Engineer: One valine of the bacterial ethanolamine utilization protein EutN has three aromatic side chains of this nanobody gathered around it.

The target, EutN, is: MIFGKIMGTVVSTQIDEGIKGKKCLLAQTCNYKGEVDDNYLVAVDLVGAGVEEIVIISQGSSARQTEITHQKPVDCVIVGIVDMVEEHNKIVFKK

The starting nanobody is: QVQLQESGGGLVQAGGSLRLSCAASGSTFSLEYMGWYRQAPGKEREFVAAILESHLKAYRDSVKGRFTISRDNAKNTVYLQMNSLKPEDTAVYYCAAFWEVDDALGEYWGQGTQVTVSS

Predicted structure:
């Protein structure tokens, strides 16, 4: 699981039948405080996320990725929209 | 195959409380993510709250301060404590789990439990 900040909608001609009729969004990866880095990904939106929202992204990547397979495509899915984060029952982020 | 079973729904007056449970069964798992979602009649399904394996808890603004998610790893069960319930919380509540299986994302949903909040 990683966090991301939604940058916009992506229209893709490469959408598989498994994600047909679902929106794809462009996300910039970030920590749970919304501090972004220089990495971007495209993810299928299951939750109706909007631009500037902080989201939870699930990736289908494996820890078994080797040097040869590191570049294999992985499925990315937006599974949550975050307005508040608690760590060990203490608020550590609040939008 | 993992199966998720929700329970604890019902009818409650506004201002009341309910505790939802989501029990995971099937193969032994370390569940990386478990979340609660809800769908009101005529509306899209929306995210409510999630607990991540790192003990991070994430909430939507509409439920923060009223709902608390927790997990009992010994029982493979996630709970949603819902306090100060409002008529707007009326929905079918689903639990879901997402984890990686053989370089692919596994997506598992429960059947849902009805929550009805009367004014």

How do the two fit together?

Analyst: The structures are computed, and each outcome comes from comparing predicted interfaces, not from measurement. Numbering is sequential along each chain, with no antibody scheme. That valine is target Val79, met by binder Tyr33, Tyr37 and Phe98. The binder's CDR2 pairs backbone to backbone with the target stretch from Asp83 to His88, while CDR3 reaches toward target Ser61 and Ser62. Each variant is compared with the incumbent, the best design so far.

Engineer: What does p.Tyr33Leu do in CDR1?

Analyst: It is predicted to be strongly deleterious. Leucine still touches target Met1 and Ile56, but loses the tyrosine's packing against Val79 and its hydrogen bond to that residue's backbone. Contacts also shift elsewhere: binder Glu100 leaves target Gly60 and Ser61, while binder Lys57 gains a salt bridge to target Glu86. The missing polar anchor may be part of the cost. The starting design remains the incumbent.

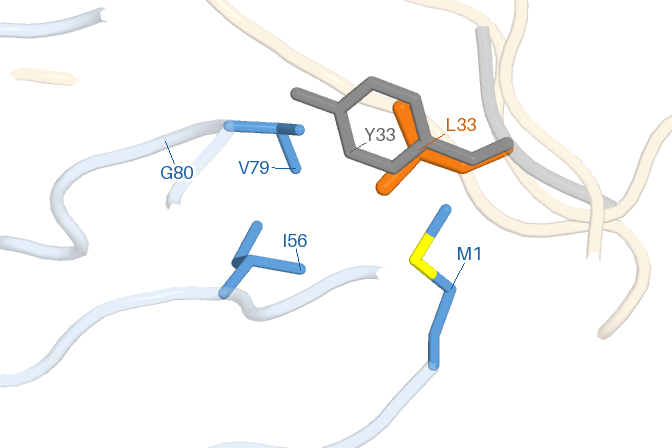
The substitution p.Tyr33Leu, with the old side chain gray, the new one orange, and target Met1, Ile56, Val79 and Gly80 blue. Only one of the repeated predictions is pictured each time, with dashes for its possible hydrogen bonds; the discussion ignores those that don't recur across predictions.

Engineer: How about p.Leu52Lys in CDR2?

Analyst: That is computed to be highly unfavorable. Leu52 lies against target Met1, Phe3 and Ile56, a hydrophobic patch where a charged amine would probably be costly to bury. The variant has no reliable docked arrangement, so its contacts are unknown, and leucine stays.

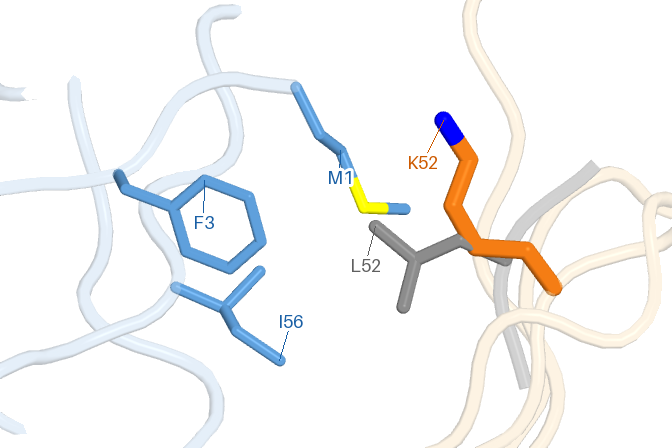
Binder p.Leu52Lys beside target Met1, Phe3 and Ile56.

Engineer: And p.Leu56His, in the same loop?

Analyst: It is predicted to be markedly deleterious and is dropped. The leucine touches target Phe3, Tyr32 and Glu87, whereas with histidine the binder cannot be placed with confidence. A rigid, polar ring may fit poorly where an aliphatic chain meets those two aromatics.

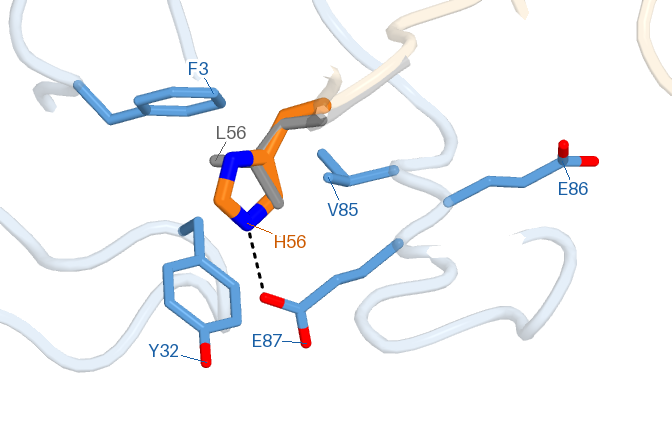
Binder p.Leu56His with target Phe3, Tyr32 and Glu87.

Engineer: What happens next door with p.Lys57Tyr?

Analyst: The computed effect is very unfavorable. Lys57 makes a backbone hydrogen bond with target Glu86 and also bonds to Asn89. The tyrosine variant yields no trustworthy complex. A flexible, positive side chain perhaps suits this acidic stretch better than a bulky ring, and lysine is kept.

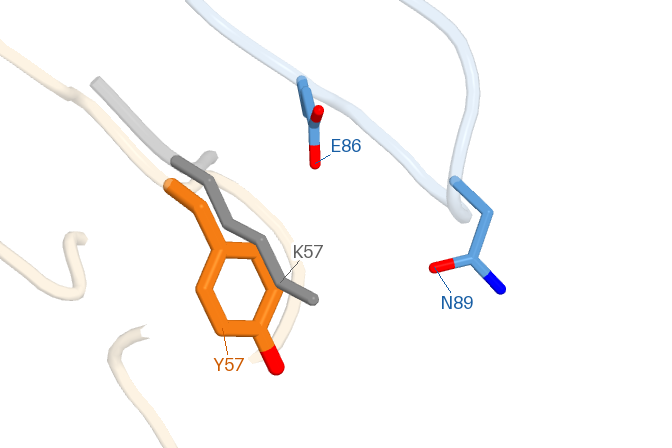
Binder p.Lys57Tyr near target Glu86 and Asn89.

Engineer: What if the charge is reversed, with p.Lys57Asp?

Analyst: This too is predicted to be strongly deleterious, so it is set aside. Aspartate would put a negative charge near target Glu86, which makes repulsion plausible. With the binder's placement uncertain, however, no new contacts are available to support that inference.

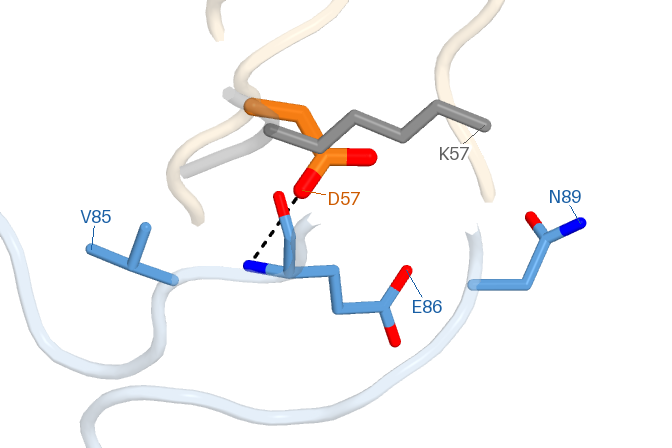
Binder p.Lys57Asp with target Val85, Glu86 and Asn89.

Engineer: How does p.His55Val fare, also in CDR2?

Analyst: It is computed to be unfavorable. Valine still rests against target His88, but the histidine's backbone hydrogen bond with that residue disappears, as does the contact of binder Glu100 with target Gly60. A side chain branched at its beta carbon can restrict the main chain, which may be how it disturbs a backbone bond. Histidine stays.

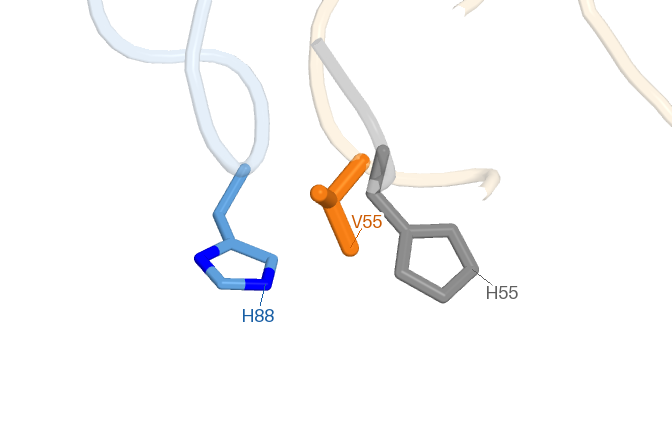
Binder p.His55Val next to target His88.

Engineer: Back in CDR1, what about p.Tyr33Asp?

Analyst: It is predicted to be neutral, leaving the incumbent in place. Aspartate keeps the contact with target Met1, gives up Ile56 and Val79, and forms a hydrogen bond to Ser58. Binder Glu107 also gains a salt bridge with target Lys22. These polar contacts may offset the losses. Tyrosine and aspartate each find a hydrogen-bond partner here, which a leucine side chain cannot do.

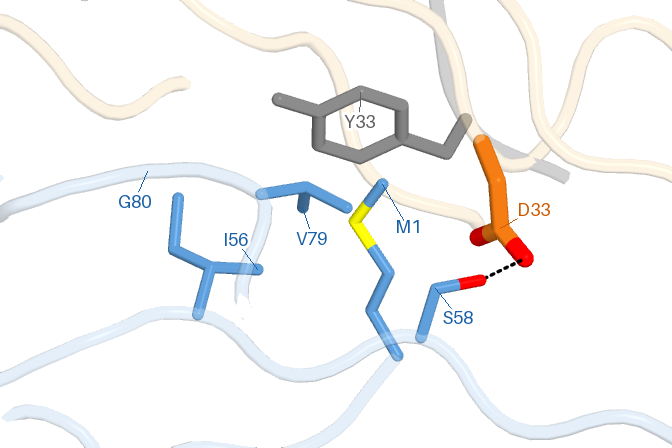
Binder p.Tyr33Asp among target Met1, Ile56, Ser58 and Val79.

Engineer: What is the effect of p.Phe98Leu in CDR3?

Analyst: The prediction is deleterious, and phenylalanine is retained. Both side chains reach target Val79, but leucine contacts Met1 in place of Leu46. That suggests the two hydrophobic contacts are not interchangeable, and that spanning Leu46 and Val79 is the better fit.

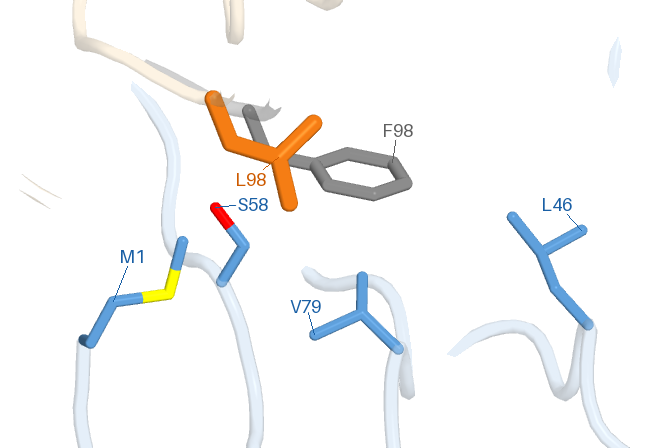
Binder p.Phe98Leu with target Met1, Leu46 and Val79.

Engineer: And p.Lys57Val in CDR2?

Analyst: It is computed to be unfavorable, though less so than tyrosine or aspartate there. The backbone bond to target Glu86 survives and binder Leu56 picks up target Val85, but the hydrogen bond to target Asn89 is lost. All three replacements remove a long, positively charged donor, which may be their shared weakness. Lysine remains.

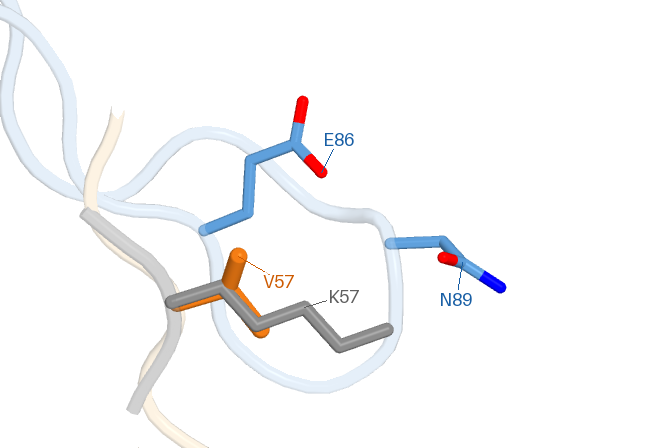
Binder p.Lys57Val beside target Glu86 and Asn89.

Engineer: What comes of p.Leu56Val?

Analyst: It is predicted to be deleterious and is not adopted. The shorter side chain keeps target Glu87 but no longer reaches Phe3 or Tyr32. Binder Leu52 also loses target Phe3, and binder Lys57 its bond to target Asn89. Being hydrophobic is apparently not enough without the reach.

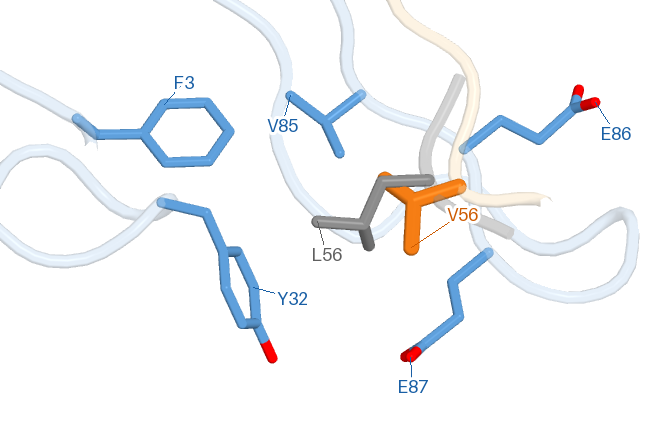
Binder p.Leu56Val near target Phe3, Tyr32 and Glu87.

Engineer: How does p.Leu56Tyr compare with the incumbent?

Analyst: It is computed to be highly unfavorable. An aromatic ring could in principle stack with target Phe3 or Tyr32, the leucine's neighbors, but no dependable binding mode emerges. The ring may be too large or rigid for the space, so leucine holds its place.

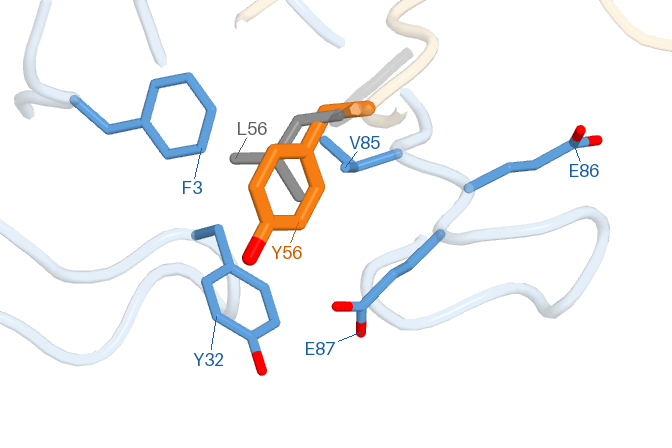
Binder p.Leu56Tyr alongside target Phe3, Tyr32 and Glu87.

Engineer: And p.Leu56Arg?

Analyst: A strongly deleterious effect is predicted, and the incumbent stands. Target Glu87 offers a possible charge partner, yet the complex is too uncertain to show any pairing. Taken with histidine, valine and tyrosine, this suggests the position prefers both the size and the nonpolar character of leucine.

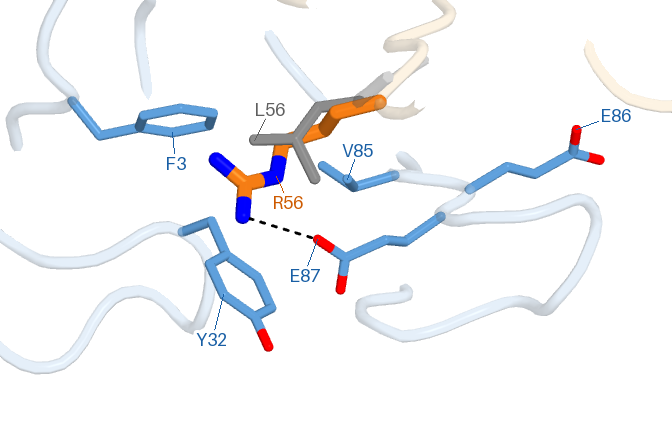
Binder p.Leu56Arg with target Phe3, Tyr32, Glu86 and Glu87.

Engineer: Further along CDR2, what does p.Tyr59Ser do?

Analyst: It is predicted to be neutral. Serine loses the ring's packing against target Met84 and Glu86 but preserves the backbone hydrogen bonds with Asp83 and Met84. The ring therefore seems dispensable in this setting. With nothing gained, tyrosine is kept.

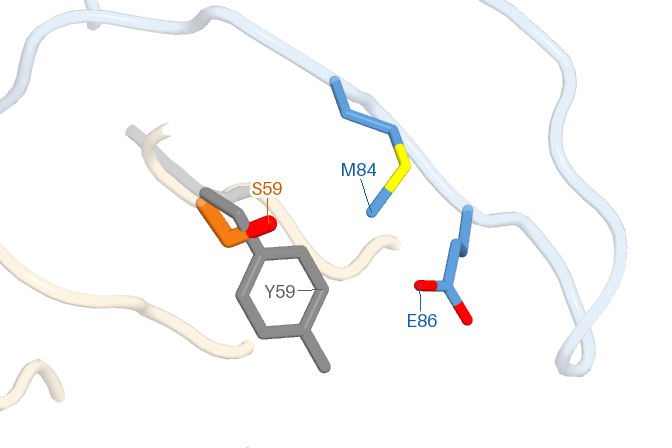
Binder p.Tyr59Ser next to target Met84 and Glu86.

Engineer: What about p.Ala104Arg in CDR3?

Analyst: It is predicted to be beneficial, and this variant becomes the incumbent. Alanine only grazes target Gly60, whereas arginine lies against Asp75 and forms a salt bridge with it. Binder Glu100 and Asp103 also gain hydrogen bonds to target Ser61, the latter backbone to backbone. The benefit could come from the charge pair, a better seated loop, or both.

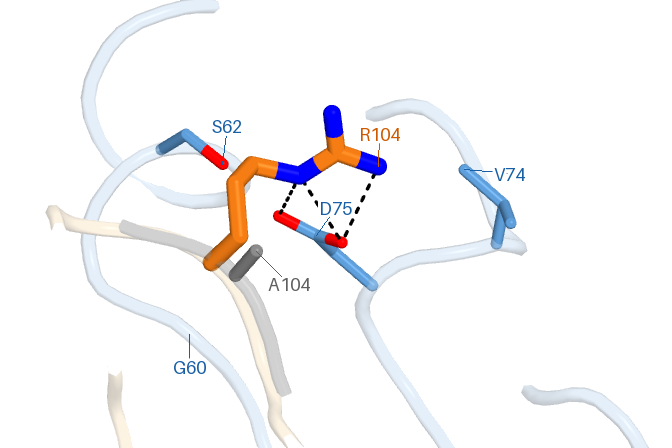
Binder p.Ala104Arg with target Gly60, Ser62, Val74 and Asp75.

Engineer: On that background, how does p.Ala58Val fare in CDR2?

Analyst: It is computed to be favorable and joins Arg104 in the new incumbent. Alanine touches only target Val82, while valine keeps that contact and adds Ile56. Its two extra methyl groups probably fill a small hydrophobic gap beside the paired strands.

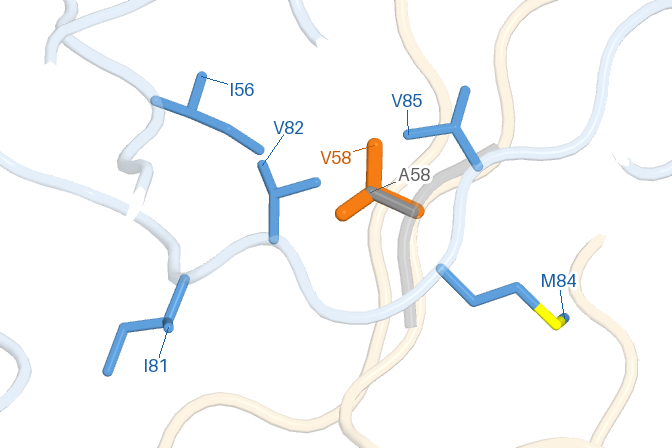
Binder p.Ala58Val among target Ile56, Ile81, Val82 and Val85.

Engineer: And p.Tyr59Asn beside it?

Analyst: That is predicted to be deleterious, so tyrosine stays. Asparagine keeps both backbone bonds and the packing against target Met84, losing only Glu86. Serine sheds more contacts without a penalty, albeit in the starting design, so the contacts do not explain this result.

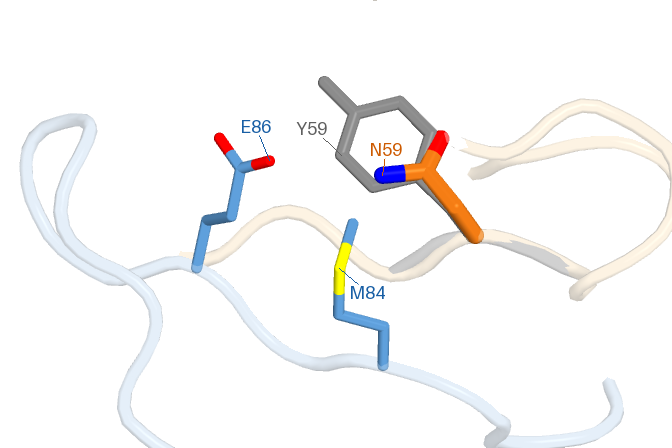
Binder p.Tyr59Asn near target Met84 and Glu86.

Engineer: What does p.Val58Trp give?

Analyst: The computed outcome is very unfavorable, and valine is retained. No convincing arrangement of the two chains remains. The space by target Ile56 and Val82 presumably has room for a little more than alanine but not for an indole, which could push the strands apart.

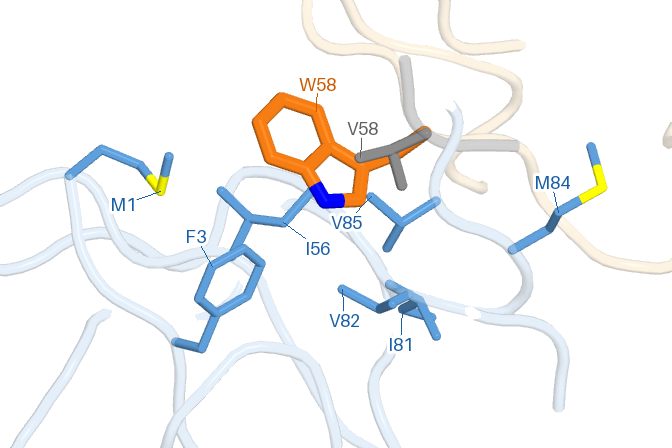
Binder p.Val58Trp with target Met1, Phe3, Ile56 and Val82.

Engineer: How about p.Arg104Ile in CDR3?

Analyst: It is predicted to be neutral, and arginine carries on. In the current incumbent, Arg104 only brushes target Gly60, Ser62 and Asp75, without the earlier salt bridge. Isoleucine makes no consistent target contact, and binder Asp103 loses its backbone bond with target Ser61. Since the charge can go at no clear cost, the salt bridge is a doubtful explanation for arginine's advantage over alanine.

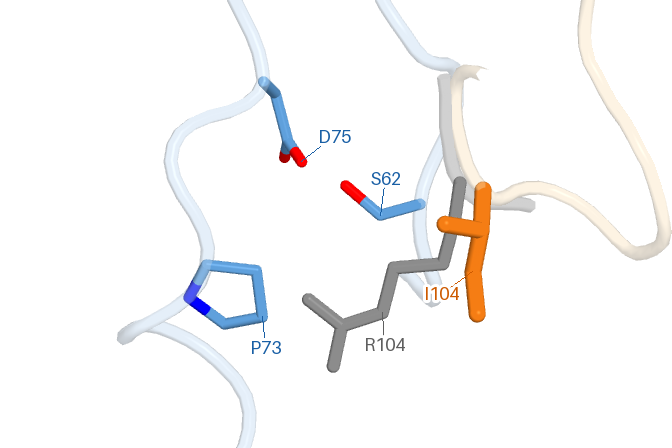
Binder p.Arg104Ile beside target Ser62, Pro73 and Asp75.

Engineer: What happens with p.Phe98Tyr?

Analyst: It is computed to be unfavorable, so phenylalanine stays. Like leucine, tyrosine keeps target Val79 but trades Leu46 for Met1. Binder Glu100 also loses its hydrogen bonds and packing with target Ser61. The added hydroxyl may redirect the ring away from Leu46 and unsettle the loop.

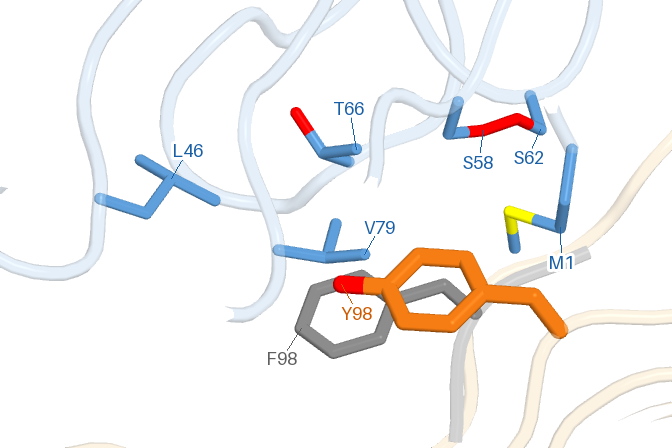
Binder p.Phe98Tyr among target Met1, Leu46, Ser58 and Val79.

Engineer: Which design comes out best overall?

Analyst: The one carrying p.Ala58Val/p.Ala104Arg is computed to be far more favorable than the start, and its interface is predicted with confidence. Its sequence is: QVQLQESGGGLVQAGGSLRLSCAASGSTFSLEYMGWYRQAPGKEREFVAAILESHLKVYRDSVKGRFTISRDNAKNTVYLQMNSLKPEDTAVYYCAAFWEVDDRLGEYWGQGTQVTVSS

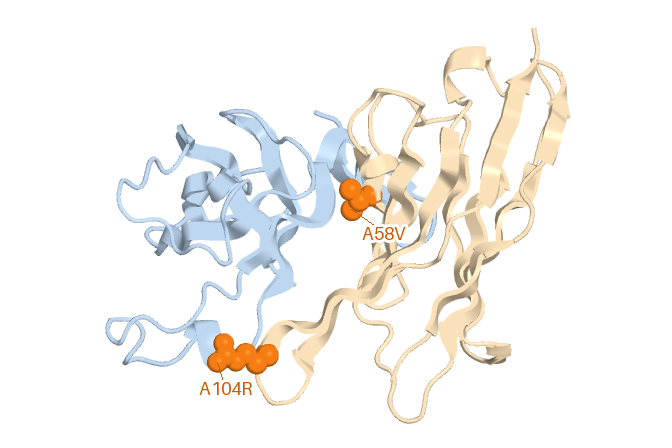
The whole final complex, with the target pale blue, the binder pale orange, and the side chains of binder Val58 and Arg104 as orange spheres.

Engineer: So what does this target want from a binder?

Analyst: The predictions favor a paired strand flanked by closely fitted hydrophobic side chains. Binder Lys57 and Tyr59 supply backbone bonds to target Asp83, Met84 and Glu86. Around them, the preferred residues are leucine at binder positions 52 and 56, lysine at 57, histidine over valine at 55, and a valine at 58 that reaches target Ile56 and Val82. Position 59 tolerates serine in the starting design but not asparagine in the later one.

Near target Val79, they favor phenylalanine at binder position 98, which also reaches target Leu46, and a hydrogen-bonding side chain at 33. In the binder's framework, Tyr37 and Phe47 cover target Val79 to Ile81, and Arg60 forms salt bridges with target Glu53 and Asp83, though no variant tests these. CDR3 lies along target Ser61 and Ser62, with arginine preferred to alanine at binder position 104, although its charge appears optional.

The changes the predictions disfavor in the binder are a lysine at 52, shorter, aromatic or charged side chains at 56, loss of the lysine at 57, a large ring at 58, leucine at 33, and either leucine or an added hydroxyl at 98.